The target was a bacterial DUF2591 domain-containing protein.

Target sequence: MQNILVQTTKFPHVPEGDLERNNGSPGSAFAIWLSQKLSAMGLSCDEVCQEDYGWGFWIKSKEHTIWICVSYAADEDEDGKAISKPDSEPADWFVSVNFEDPMLLLKPWQWGRFKTGGEEQRRIASLLLDALQAEPEITVVRIE

Starting minibinder: GLLAEIFRYEPRLPAAARVPLERALRTANRYAANGGDPDEARELLRGILAIARDVAENAPPEEQVRRLRRHNRRLERRIMREAFSRPRQ

Structure prediction before any mutation:
Amino acid sequence: MQNILVQTTKFPHVPEGDLERNNGSPGSAFAIWLSQKLSAMGLSCDEVCQEDYGWGFWIKSKEHTIWICVSYAADEDEDGKAISKPDSEPADWFVSVNFEDPMLLLKPWQWGRFKTGGEEQRRIASLLLDALQAEPEITVVRIE
Amino acid sequence: GLLAEIFRYEPRLPAAARVPLERALRTANRYAANGGDPDEARELLRGILAIARDVAENAPPEEQVRRLRRHNRRLERRIMREAFSRPRQ
Repeated sequence: MQNILVQTTKFPHVPEGDLERNNGSPGSAFAIWLSQKLSAMGLSCDEVCQEDYGWGFWIKSKEHTIWICVSYAADEDEDGKAISKPDSEPADWFVSVNFEDPMLLLKPWQWGRFKTGGEEQRRIASLLLDALQAEPEITVVRIE
Repeated sequence: GLLAEIFRYEPRLPAAARVPLERALRTANRYAANGGDPDEARELLRGILAIARDVAENAPPEEQVRRLRRHNRRLERRIMREAFSRPRQ
């Protein structure tokens, strides 16, 4: 499982602060909350950072780096930026968990590491789902 | 191959434009690493090469970052829509 669709009113989805407004990607509060929850479960979560499509953080586990990202699941303008709704409305969010090693694509002789990274990704994904399902204000809508 | 071609363009971009290009490569890696269709992964890389070449050759620096960021947002949305379009159960 890599992708979880959730619905919640818990987090702002109107862009806040200069970084969210400049990038057009809400979700910093959700990413921070999630990193705190996963850290409380014993995972080594790095500082939350902004991407072009959302907010996320790395988890270092064994020899692997796992990318956790949240992104607001909304309609897009012509620049691909999310069209925000008022914060009082329930919002849909994509939550993703992935093994990422960008240099591994250049090293076909090491592609066996996709298997071991995938195993660690699945373990962390299970913990992520537990954290989301434990929160009464969050509804897990779909898992893919 | 396609990755080698993309990495030839990365040094030709100013530092601010390299960030979104590297993010695009991370997205293609994520797709491939997590059971993505090999033909679709190749198409993702072709799209990254096309935009990297276009912005390096044809766009002023301030436009390069904007175009690459837009490409990345659309790429992520396409992958998410594909993931949730698969049959459940």

None of these binders was made or assayed; all structures and binding effects are predictions.

## Mutant 1: R30L

Following R30L, predicted binding to the target was reduced. In the starting design, Arg30 on binder helix 2 lay against target Asn98 and formed a salt bridge with Glu100. Leucine cannot pair with a carboxylate, and the mutant had no reliable binding pose. The starting design remained the incumbent.

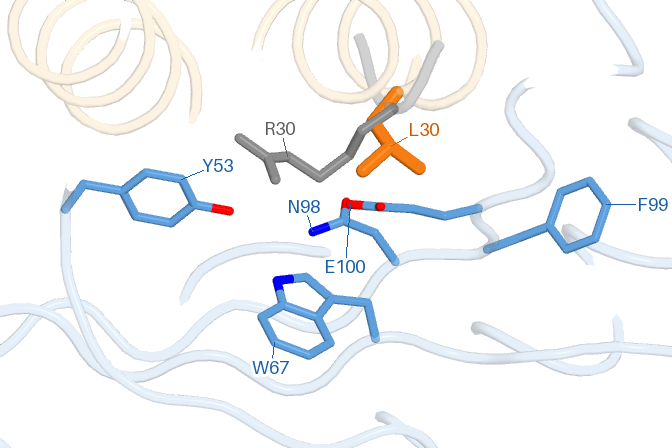
R30L overlaid on the earlier pose, with the old side chain gray, the new one orange, and target residues including Asn98 and Glu100 blue. The close-ups each come from a single predicted structure, whose polar contacts are dashed; a bond that most other predictions lack is treated as absent in the text.

## Mutant 2: P20D

According to the prediction, P20D made the binder worse at holding the target. Pro20, on binder helix 2, had only grazed target Asp52. The mutant could not be placed with confidence, so repulsion between the two aspartates was only a possible explanation.

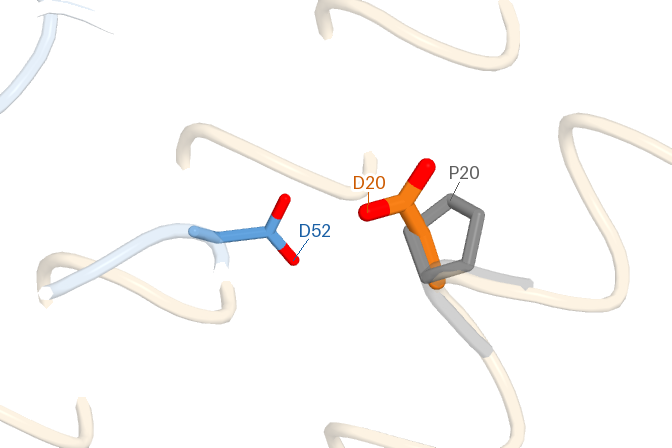
P20D overlaid on the earlier pose, beside target Asp52.

## Mutant 3: R73E

In the R73E mutant, modelled binding was weaker than in the incumbent. Arg73 on binder helix 4 had touched target Asp52, Tyr53 and Gly80 and hydrogen-bonded to the Asp79 backbone. Glutamate gave no dependable pose, plausibly because it brought negative charge to an already acidic patch.

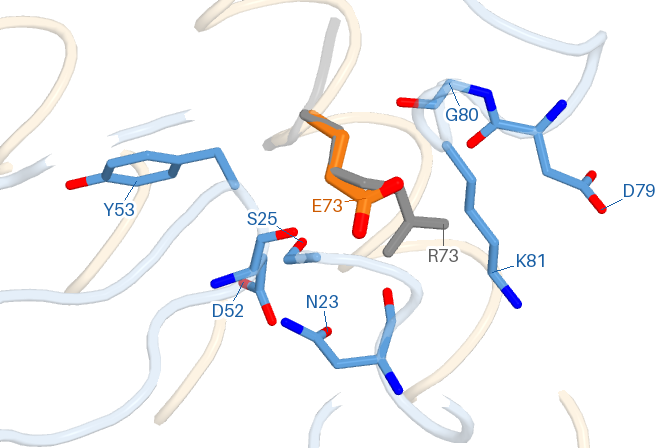
R73E overlaid on the earlier pose, with target Asp52, Tyr53, Asp79 and Gly80.

## Mutant 4: E76I

Predicted affinity after E76I stood below that of the incumbent. Binder Glu76, on helix 4, had rested against target Tyr53. The mutant's placement was uncertain; a branched, wholly nonpolar side chain may have suited this spot poorly.

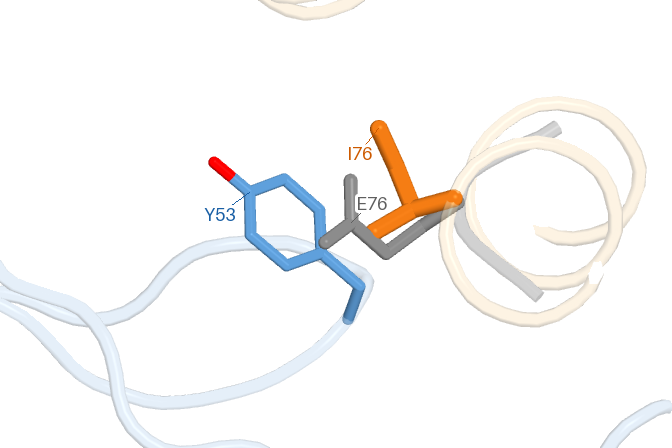
E76I beside target Tyr53.

## Mutant 5: R30M

Following R30M, computed binding was reduced. Methionine is long and flexible like the binder's arginine, but has no charge to offer target Glu100. No convincing pose emerged, suggesting that reach alone was insufficient in this design.

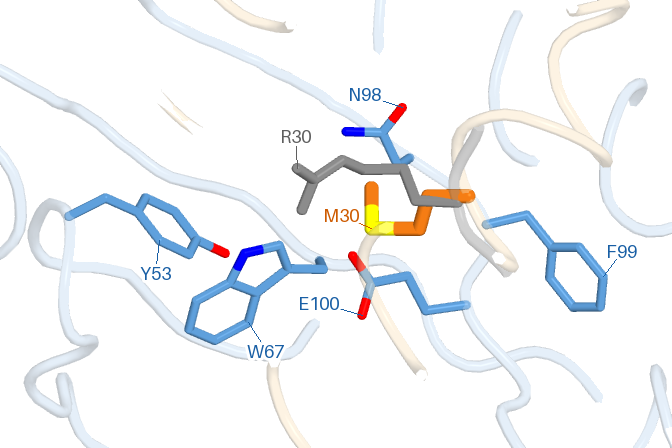
R30M overlaid on the earlier pose, with target Trp67, Asn98 and Glu100.

## Mutant 6: R73K

According to the prediction, R73K made the binder far better at holding the target. Lysine kept the positive charge and the contact with target Tyr53, but gave up those with Asp52, Asp79 and Gly80. On helix 2, binder Arg30 gained target Trp67, and binder Asn34 shifted its packing from target Gln2 to Phe99, hydrogen-bonding to that backbone. The smaller cation may have let both helices seat better. This mutant became the incumbent.

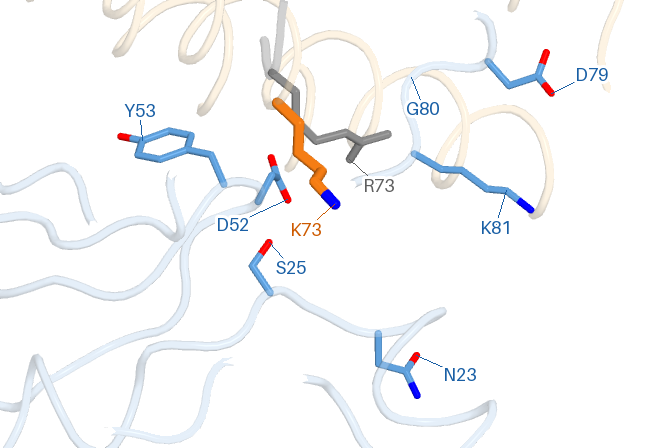
R73K with target Asp52, Tyr53, Asp79 and Gly80.

## Mutant 7: R30L

With R30L added to R73K, modelled binding was far weaker than in the incumbent. Binder Arg30 had been hydrogen-bonding to target Tyr53, touching Trp67 and Asn98, and pairing with Glu100. Leucine could supply neither polar interaction, which may explain why no pose was trustworthy.

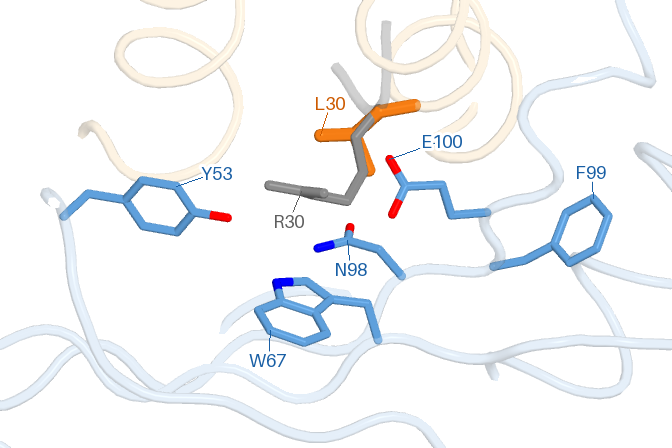
R30L with target Tyr53, Trp67, Asn98 and Glu100.

## Mutant 8: N72P

Expected affinity after N72P stood far below that of the incumbent. Asn72 on binder helix 4 had hydrogen-bonded to target Glu51 and Asp52 and leaned on Tyr53. Proline donates no hydrogen bonds and tends to break helices; either could account for the lack of a settled pose.

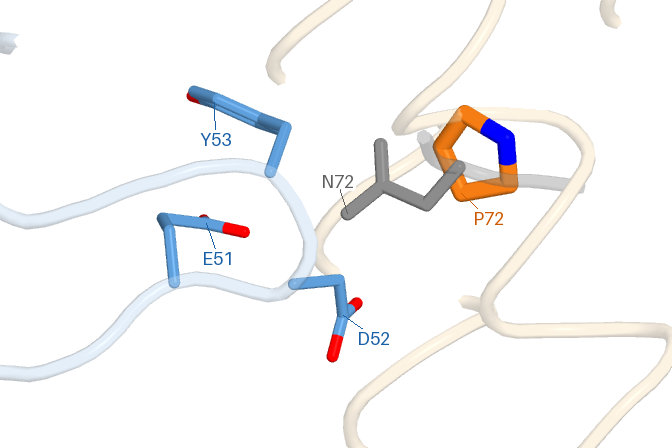
N72P overlaid on the earlier pose, with target Glu51, Asp52 and Tyr53.

## Mutant 9: F84Q

Following F84Q, predicted binding was sharply reduced. Phe84 on binder helix 4 had nestled among target strand residues Asn3, Ile4, Leu5, Phe94, Arg142 and Glu144, with a backbone hydrogen bond to Arg142. Polar glutamine probably could not replace the ring's broad hydrophobic surface, and the mutant had no reliable placement.

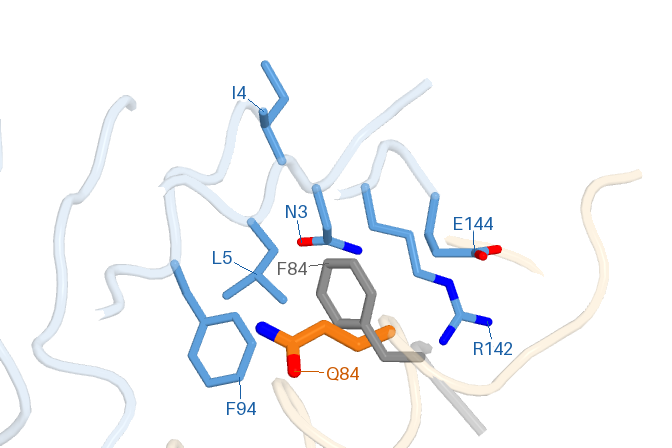
F84Q overlaid on the earlier pose, with target Leu5, Phe94 and Arg142.

## Mutant 10: R26F

According to the prediction, R26F made the binder much worse at holding the target. This helix 2 position exchanged a salt bridge with target Glu100 for packing against Pro102. Binder Arg23 and Asn72 also lost hydrogen bonds to target Gln50 and Glu51, respectively. The new contacts, including a salt bridge from Arg23 to Glu51, apparently did not compensate.

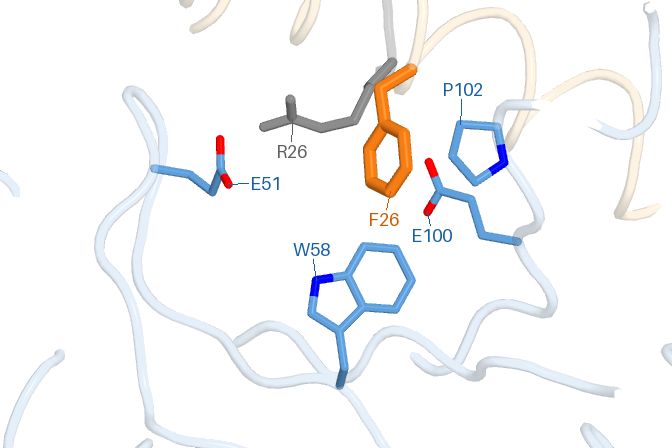
R26F with target Glu51, Trp58, Glu100 and Pro102.

## Mutant 11: R23P

In the R23P mutant, computed binding was far weaker than in the incumbent. Arg23 on binder helix 2 had hydrogen-bonded to the target's Gln50 backbone, touched Glu51 and paired with Asp52. Proline left the pose unresolved, presumably by removing these interactions, distorting the helix, or both.

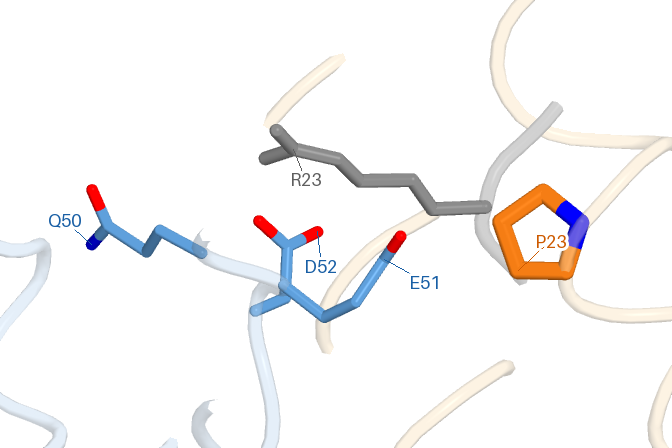
R23P with target Gln50, Glu51 and Asp52.

## Mutant 12: R30Y

Predicted affinity after R30Y stood far below that of the incumbent. Although target Tyr53 and Trp67 offered aromatic neighbours, tyrosine yielded no credible pose. It lacked the binder arginine's charge for target Glu100, and its rigid ring may also have fitted badly.

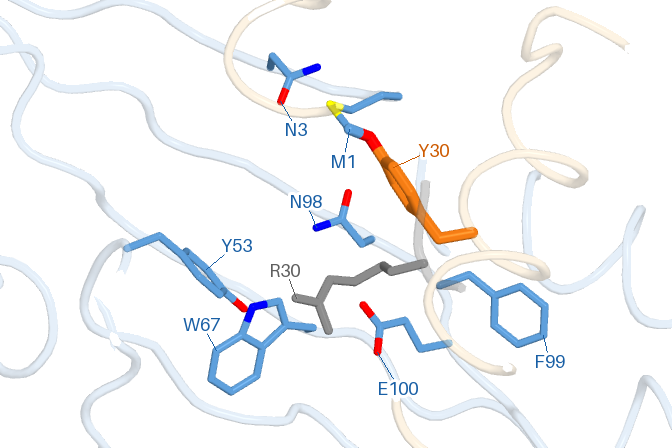
R30Y with target Tyr53, Trp67 and Glu100.

## Mutant 13: R86I

Following R86I, modelled binding was greatly reduced. Arg86, in the binder loop after helix 4, had only brushed target Arg142, and isoleucine made no lasting contact. Distant contacts shifted both ways: binder Asn72 lost its hold on target Glu51 and Tyr53, while binder Leu3 gained target Leu106. The local contacts did not explain so large a drop.

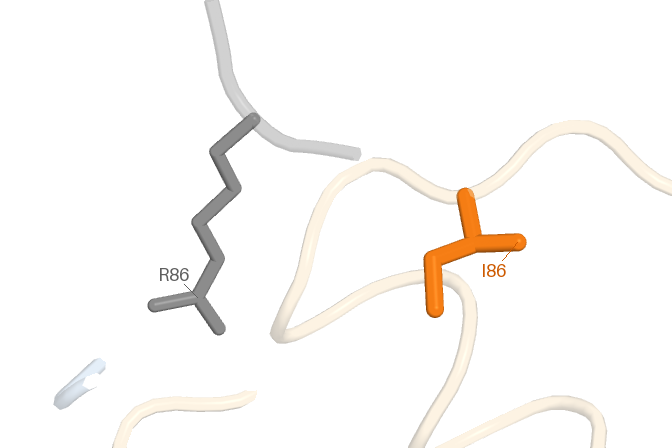
R86I with the old binder overlaid on the new pose and no target residue near enough to draw.

## Mutant 14: F84Y

According to the prediction, F84Y made the binder far worse at holding the target. Tyrosine added just a hydroxyl to the ring that had lain against target Leu5 and Phe94, yet the complex could not be modelled confidently. The site may have lacked room or a hydrogen-bond partner for that group.

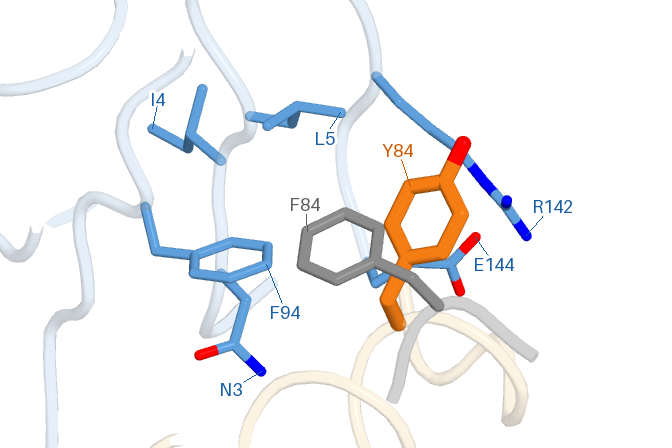
F84Y overlaid on the earlier pose, with target Leu5, Phe94 and Arg142.

## Mutant 15: A33V

In the A33V mutant, predicted binding was stronger than in the incumbent. Ala33 on binder helix 2 had scarcely reached target Phe99 and Phe114, whereas valine sat against Leu105 and Phe114, probably filling a hydrophobic gap. Binder Arg30 also gained a salt bridge with target Glu51, though binder Phe84 lost contact with target Ile4. A33V was carried forward with R73K.

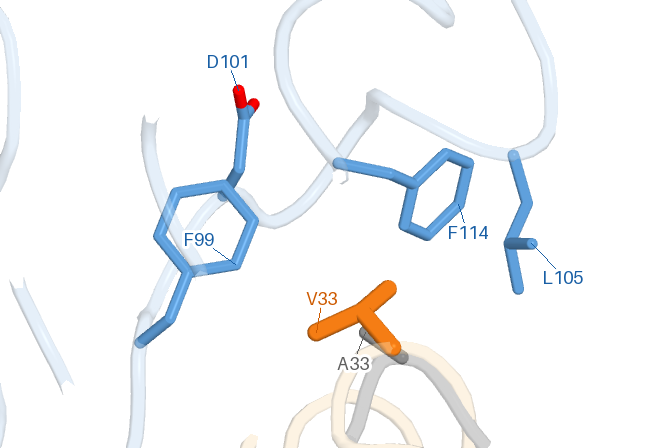
A33V with target Phe99, Leu105 and Phe114.

## Mutant 16: E76H

Computed affinity after E76H stood above that of the incumbent. Histidine kept the contact with target Tyr53 and added a hydrogen bond to Ser71, something the isoleucine side chain tried earlier could not offer. Isoleucine had also removed the negative charge, so the polar ring seemed the likelier benefit, although the backgrounds differed. E76H joined the incumbent.

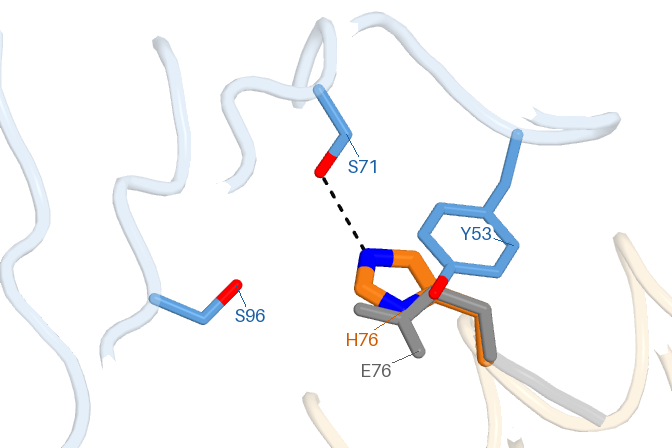
E76H with target Tyr53, Ser71 and Ser96.

## Mutant 17: R30L

Following R30L on this background, predicted binding was essentially unaltered. Leucine kept the contacts with target Trp67 and Glu100, but lost the salt bridges to Glu51 and Glu100 and the hydrogen bond to Tyr53. Meanwhile binder Arg26 paired with target Glu51 and reached Trp58 and Trp67. That compensation, within an interface better anchored elsewhere, may explain why a previously harmful substitution was tolerated. The incumbent kept Arg30.

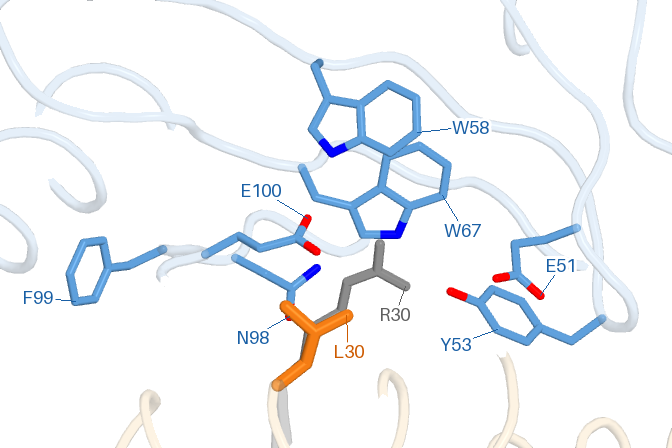
R30L with target Glu51, Tyr53, Trp58, Trp67 and Glu100.

## The final design and what the target wants

The best design was A33V+R73K+E76H, predicted to bind far better than the start, with a confidently modelled interface.

Final sequence: GLLAEIFRYEPRLPAAARVPLERALRTANRYAVNGGDPDEARELLRGILAIARDVAENAPPEEQVRRLRRHNKRLHRRIMREAFSRPRQ

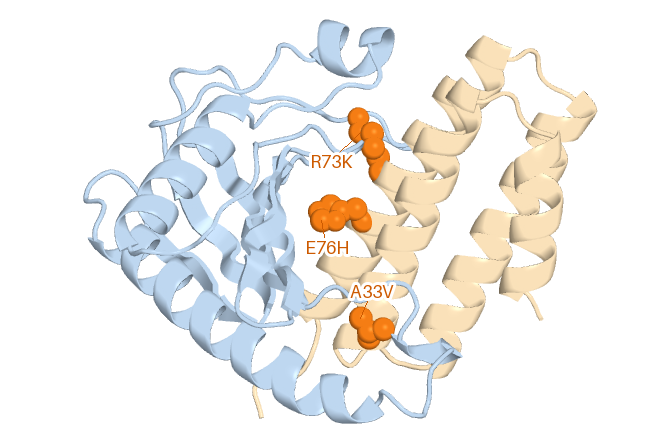
The final complex, with the target pale blue, the binder pale orange, and the side chains of A33V+R73K+E76H as orange spheres.

The predictions favored positive charges and hydrogen-bond donors facing the target's acidic Glu51, Asp52 and Glu100, supplied by binder Arg23, Arg30, Arg69 and Asn72. Beside target Tyr53, they preferred lysine at binder position 73 and histidine at 76. Hydrophobic anchors completed the interface: binder Val33 against target Leu105 and Phe114, and binder Met80 and Phe84 on the strands around target Phe94.

On the binder, the predictions disfavored acids at 20 and 73, proline at 23 and 72, isoleucine at 76, and polar groups at 84, even a single hydroxyl. They also favored keeping Arg26 and Arg86, though neither made a steady contact in the final model. Uncharged replacements for Arg30 were costly in the earlier designs, and leucine was tolerated, without gain, only in the design that also carried Val33 and His76.